# Reading a nanobody interface with SUSD2

The starting design is a nanobody (VHH) that has no reliably predicted position on its target, human Sushi domain-containing protein 2 (SUSD2). All structures and outcomes here are computed rather than measured, with each effect reflecting how a structure prediction model rates the interface.

Target sequence: RLASAFGDPHFVTFDGTNFTFNGRGEYVLLEAALTDLRVQARAQPGTMSNGTETRGTGLTAVAVQEGNSDVVEVRLANRTGGLEVLLNQEVLSFTEQSWMDLKGMFLSVAAGDRVSIMLASGAGLEVSVQGPFLSVSVLLPEKFLTHTHGLLGTLNNDPTDDFTLHSGRVLPPGTSPQELFLFGANWTVHNASSL

Starting nanobody: EVQLVESGGGLVQPGGSLRLSCAASGFTFWTYMMSWVRQAPGKGLEWIGVIHASGSTDYNPSLKSLVTISRDNSKNTLYLQMNSLRAEDTATYYCARHNRMGLSYSPDAFDIWGQGTTVTVSS

In silico complex, binder last:
Amino acid sequence: RLASAFGDPHFVTFDGTNFTFNGRGEYVLLEAALTDLRVQARAQPGTMSNGTETRGTGLTAVAVQEGNSDVVEVRLANRTGGLEVLLNQEVLSFTEQSWMDLKGMFLSVAAGDRVSIMLASGAGLEVSVQGPFLSVSVLLPEKFLTHTHGLLGTLNNDPTDDFTLHSGRVLPPGTSPQELFLFGANWTVHNASSL
Amino acid sequence: EVQLVESGGGLVQPGGSLRLSCAASGFTFWTYMMSWVRQAPGKGLEWIGVIHASGSTDYNPSLKSLVTISRDNSKNTLYLQMNSLRAEDTATYYCARHNRMGLSYSPDAFDIWGQGTTVTVSS
């Protein structure tokens, strides 16, 4: 099952719900207790050529850990326009396409602009550059059915509960723009939970 | 050609310490997880532990207190530090490269072995 986040930022949940949430900060894309899988992203406004911030935001970093795995962060590179990978908070240097056998995951880096991660559970993460922001795709095997929370929604073949708050409350279908922003903000990562 | 070459074996007294080295060549060492495995005379292979590309380690629980695995990616070298050695630690010690994406520590999980270095613990 596939979910994605891209653009400013537009989200497609595992069950196919589409929404845009122009948050600013760090957010939970996915939590799955089944394997203790956590995926978090940083959303920031873009900078225009005149130095002002855009009204919309986009993803500039994503981080993942499953259980006691190594922690991988993928973020936009400042100087090259490609991707930068951090392993346990240390920047990795790649001179060409590379693969790494990490604890609990397999990391693959292609040409500095695409990063793929396969987790021991069979979950997958693909990160690429899209304009001034990241494009993130998350693939979950069927065993995650009914076990997901966060901005990418609940994977249960029912899109009507994709706007589930951290508390377990479900916002109804037809949620107003104000309530949708509350859903997004509800999944904010705080310092103690940050990857 | 891919090679792993162990060194540092020899005769050591009970209670002593020894550091084994494994020199890697012919492949991108820093991206692989690597293991140490030993074989006592007349016995089967015994997995000692693994070190991931990140430097994280996992050990055979029965040996955990006796060994430390480390790596120096700038020298393409894997290390095994052994302390408080006993006669039962007499064995040939091998370094081994894991198959990509392998999570098993059985012999089938390794695609390249070194020739081994022999450690004898005897008075």

Residues are numbered sequentially along each chain, not by an antibody scheme. Each candidate is made from, and compared with, the best design so far, called the baseline.

## S54N and L103M

Q: What follows from pairing S54N in the binder's CDR2 with L103M in CDR3?

A: Predicted binding is weaker, so the start remains the baseline. Neither design is placed reliably enough for contacts to explain why.

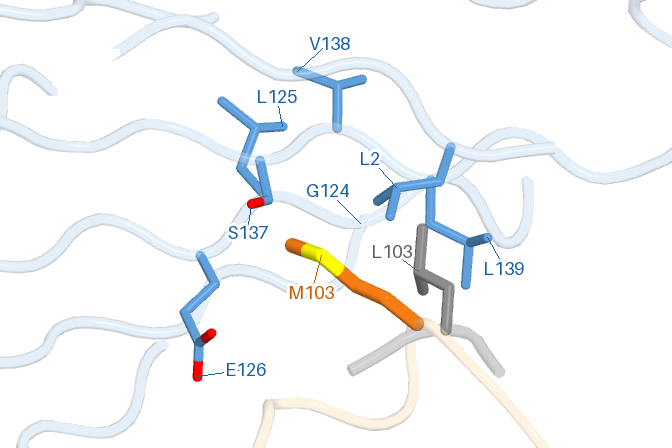
L103M near target L2, L125 and V138, with the old binder laid onto the new pose (old side chain gray, new orange, target residues blue). The close-ups each come from a single predicted structure, whose polar contacts are dashed; a bond that most other predictions lack is treated as absent in the text.

## S54R

Q: How does S54R, which adds a long, positive side chain, fare alone?

A: This candidate is predicted to bind more weakly and is dropped. Its placement is also uncertain, leaving the cause open.

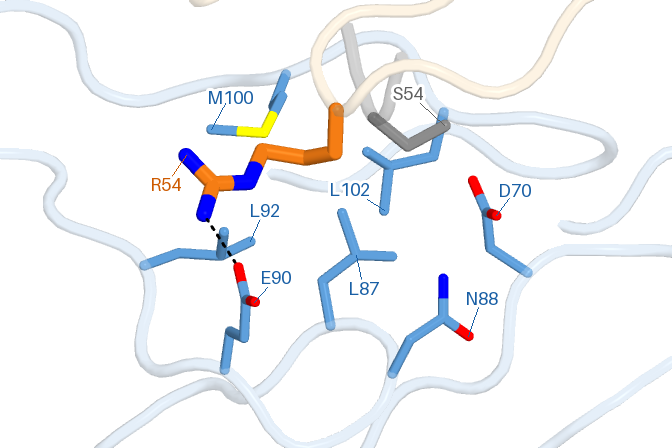
S54R with target D70, L87, M100 and L102.

## W30A and M101V

Q: What happens when W30A in CDR1 and M101V in CDR3 shrink two hydrophobic side chains?

A: Predicted binding is weaker, and the baseline stands. There are still no trustworthy contacts to interpret.

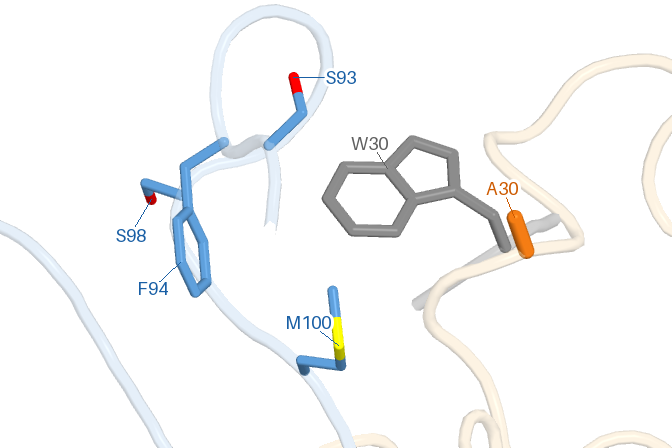
W30A with target S93, F94, S98 and M100.

## M33A and S54G

Q: What about trimming CDR1 with M33A and CDR2 with S54G?

A: Predicted binding is stronger, and this becomes the baseline. The nanobody now adopts a credible pose, with its A33 grazing target D101 and its G54 lightly touching target L87, M100 and L102. Less bulk may let the loops settle against the target, though neither mutation can be credited alone.

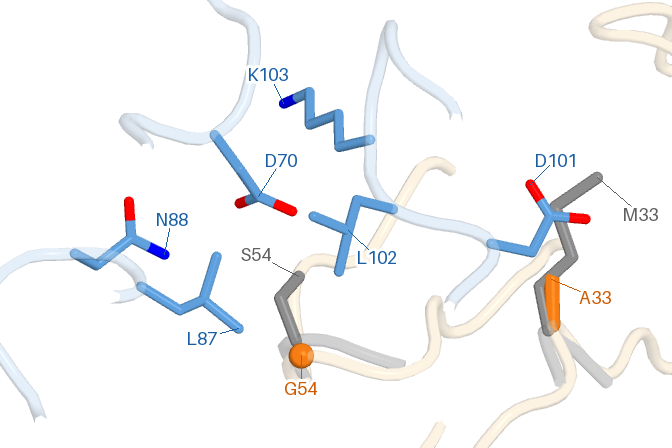
S54G and M33A with target L87, D101, L102 and K103.

## H52D

Q: How does H52D, an acid in place of a CDR2 ring, affect the design?

A: It is predicted to bind far more weakly, so histidine stays. Binder H52 lies against target L102 and K103 and hydrogen-bonds to the L102 backbone. With aspartate the pose becomes uncertain, perhaps because a short, charged group cannot replace the ring's packing.

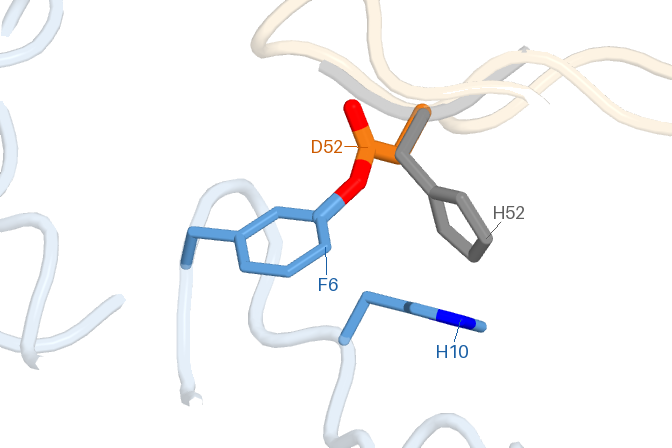
H52D near target F6 and H10, with the old binder laid onto the new pose.

## T31K

Q: What does the lysine of T31K do in CDR1?

A: Predicted binding is essentially unchanged, and the baseline keeps threonine. Both residues rest on target W99 and form a backbone-to-backbone hydrogen bond with target D101, which needs no particular side chain. The salt bridge from binder D58 to target K103 disappears without an evident net cost.

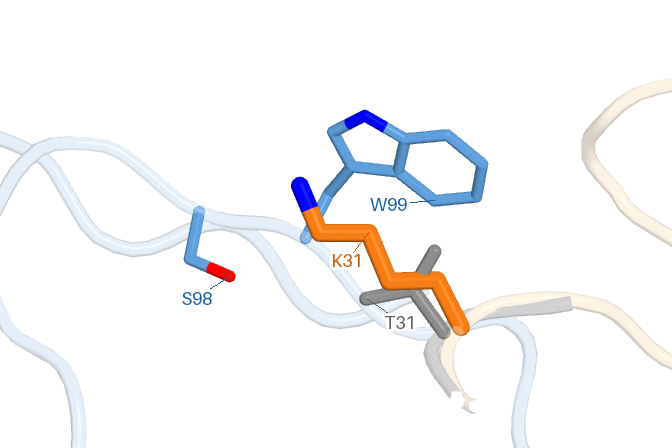
T31K with target S98 and W99.

## H52N

Q: How does a neutral amide fare in H52N?

A: Predicted binding is much weaker, and the mutation is discarded. Histidine's contacts with target L102 and K103 give way to an unreliable pose. Since asparagine is uncharged, loss of the ring is a likelier shared explanation for H52N and H52D than charge.

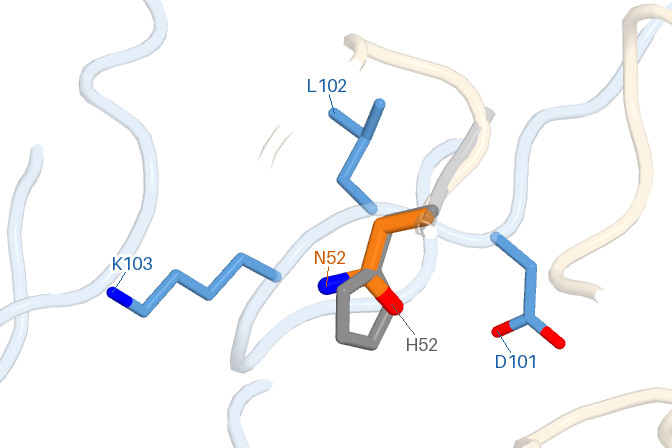
H52N with target D101, L102 and K103.

## H52Y

Q: And what of tyrosine at the same position, H52Y?

A: The candidate is predicted to bind slightly more tightly and becomes the baseline. Binder Y52 still packs against target L102 and K103 but lacks histidine's hydrogen bond. Together, the variants suggest that what matters is a flat ring against the leucine and the lysine's hydrocarbon stem.

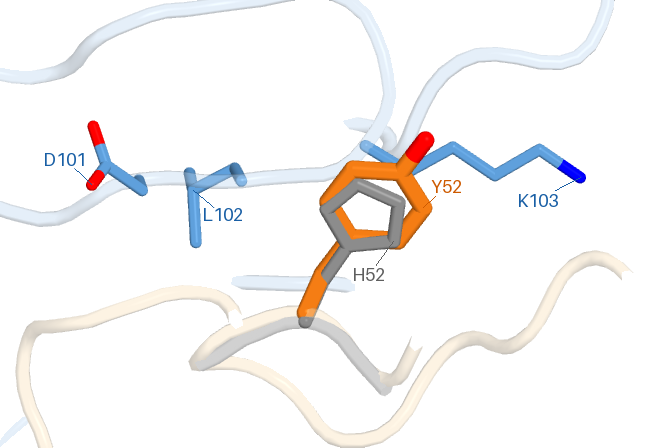
H52Y with target D101, L102 and K103.

## Y32K, A33K, S56H and R100L

Q: What results from changing all three CDRs with Y32K, A33K, S56H and R100L?

A: Predicted binding is far weaker, so none is kept. In the baseline, binder Y32 and R100 lean on target W99, and binder A33 brushes target D101. Binder S56 hydrogen-bonds to target D70 and lies against target K103. The candidate has no dependable pose. Disturbed packing around W99 is plausible, but the four effects cannot be separated.

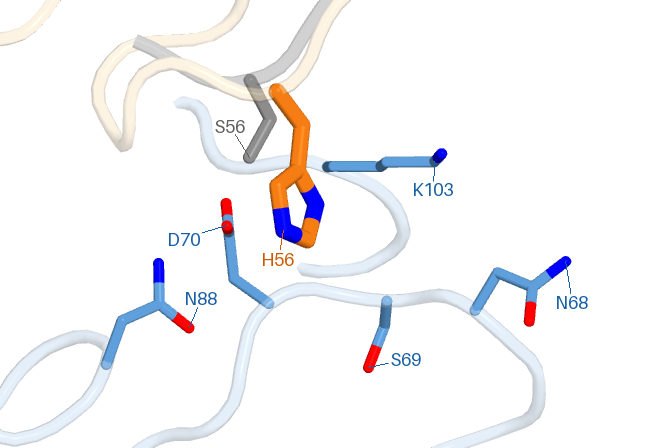
S56H with target N68, S69, D70 and K103.

## A53T

Q: What is the effect of A53T, which adds a branched side chain to CDR2?

A: The design is predicted to bind much more weakly, and alanine stays. Binder A53 nestles against target M100 while its backbone hydrogen-bonds to that of target D101. Threonine leaves the placement uncertain, possibly because it is too bulky where the backbones meet.

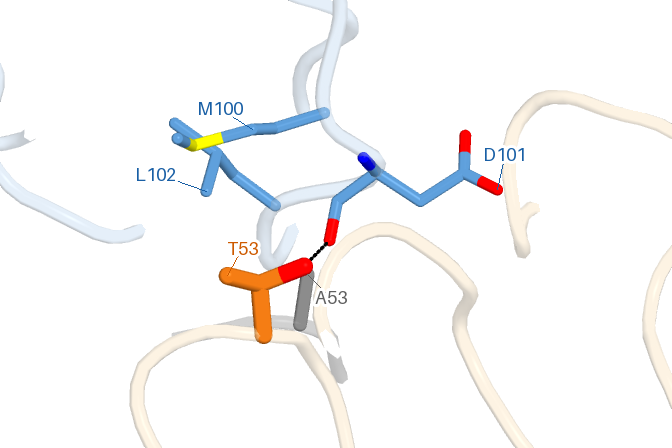
A53T with target M100, D101 and L102.

## G54D

Q: How does the neighboring position respond to G54D?

A: Predicted binding is far weaker, so glycine is retained. Binder G54 sits at the edge of target L87, M100 and L102, whereas aspartate yields no reliable pose. This hydrophobic patch probably disfavors larger polar groups, which would also fit the earlier asparagine and arginine candidates.

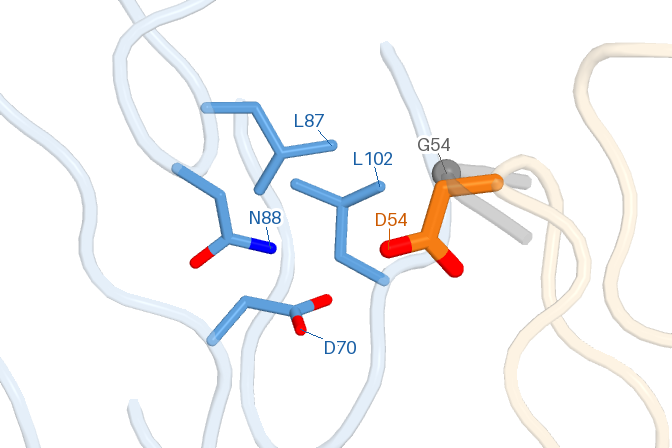
G54D with target D70, L87, N88 and L102.

## W30S, T31S, N99P and M101W

Q: What happens when W30S and T31S in CDR1 join N99P and M101W in CDR3?

A: Predicted binding is far stronger, and all four enter the baseline. Binder M101 has no consistent target contact, but W101 spreads across target M105, F106, M118 and L119, and its backbone hydrogen-bonds to target D101.

In CDR1, W30S trades packing against target M100 for a hydrogen bond to target Q97. T31S gives up packing against Q97, keeps the contacts with target W99 and D101, and adds a hydrogen bond to the W99 backbone. Binder position 99 only skims target D101 before and after. Covering a hydrophobic patch with tryptophan is an attractive explanation, although this candidate does not isolate it.

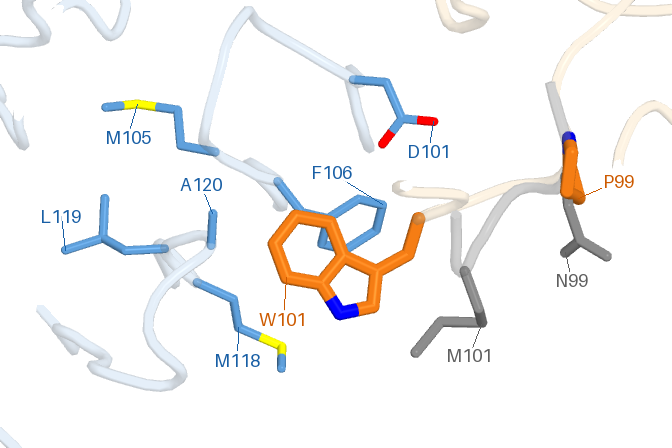
M101W and N99P with target D101, M105, F106, M118 and L119.

## T28S and W101I

Q: How does the design respond to T28S in CDR1 plus W101I in CDR3?

A: It is predicted to bind more weakly, and the baseline holds. Binder I101 only grazes target D101 and F106, losing tryptophan's broad packing and backbone hydrogen bond. Binder S28 rests against target Q97, where T28 only brushes target E96 and Q97.

Elsewhere, binder S30 loses its hydrogen bond to Q97, while binder S31 gains packing there and binder L103 meets target G104 and M105. These gains may be too little to offset the smaller side chain at binder position 101, but the mutations are not tested separately.

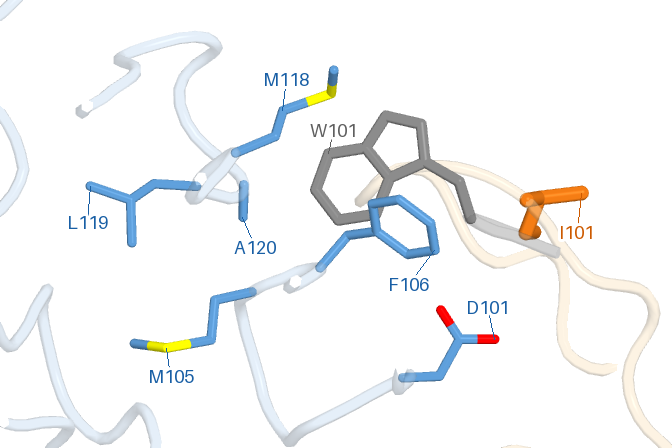
W101I with target D101, M105, F106, M118 and L119.

## S30W, S31T, S56R and W101M

Q: What comes of restoring three starting residues with S30W, S31T and W101M while adding S56R?

A: Predicted binding is much weaker, so the baseline is unchanged. Binder M101 keeps the backbone hydrogen bond to target D101 and reaches target F106 and M118, but not M105 or L119. Binder W30 exchanges the hydrogen bond to target Q97 for packing against target S93, F94 and M100. Binder T31 bonds to Q97 instead of the target W99 backbone, and binder T28 gains hydrogen bonds to target E96 and Q97.

Binder R56 replaces serine's hydrogen bond to target D70 with a salt bridge and bonds to the backbones of target N68 and S69, but brings its positive charge near target K103. That repulsion and the reduced hydrophobic coverage may outweigh the new contacts, though no single cause is established.

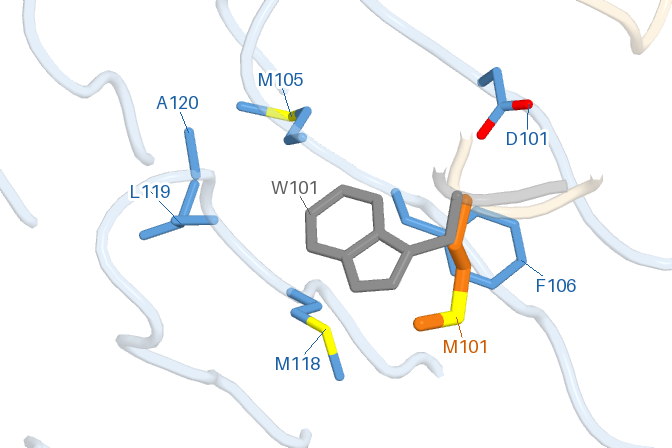
W101M with target D101, M105, F106, M118 and L119.

## The final design and what SUSD2 wants

The best design carries W30S, T31S, M33A, H52Y, S54G, N99P and M101W. It is predicted to bind far more tightly than the start, and its interface is modelled with moderate confidence.

Final nanobody: EVQLVESGGGLVQPGGSLRLSCAASGFTFSSYAMSWVRQAPGKGLEWIGVIYAGGSTDYNPSLKSLVTISRDNSKNTLYLQMNSLRAEDTATYYCARHPRWGLSYSPDAFDIWGQGTTVTVSS

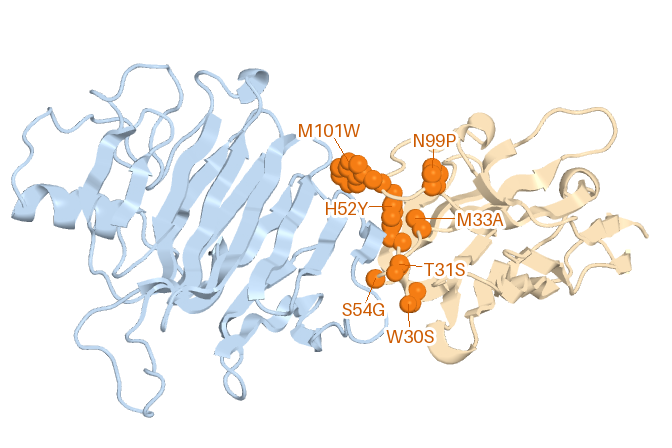
The final complex, with the target pale blue, the binder pale orange and side chains that differ from the start as orange spheres.

The predictions favor a binder that grips target W99 through K103, with the backbones of binder positions 31, 53 and 101 hydrogen-bonding to target D101. In CDR1, binder S30 bonds to target Q97, while S31 and Y32 join CDR3's R100 around target W99. In CDR2, the favored pattern is an aromatic ring at 52, alanine at 53 and glycine at 54, with binder S56 and D58 meeting target D70 and K103. In CDR3, a large aromatic at 101 appears to suit target M105, F106, M118 and L119, although that evidence comes from combined mutations.

The predictions argue against short polar residues at binder position 52, threonine's added bulk at 53 and charge at 54. Less certainly, they also disfavor a long side chain at 33 and a smaller hydrophobic residue in place of tryptophan at 101.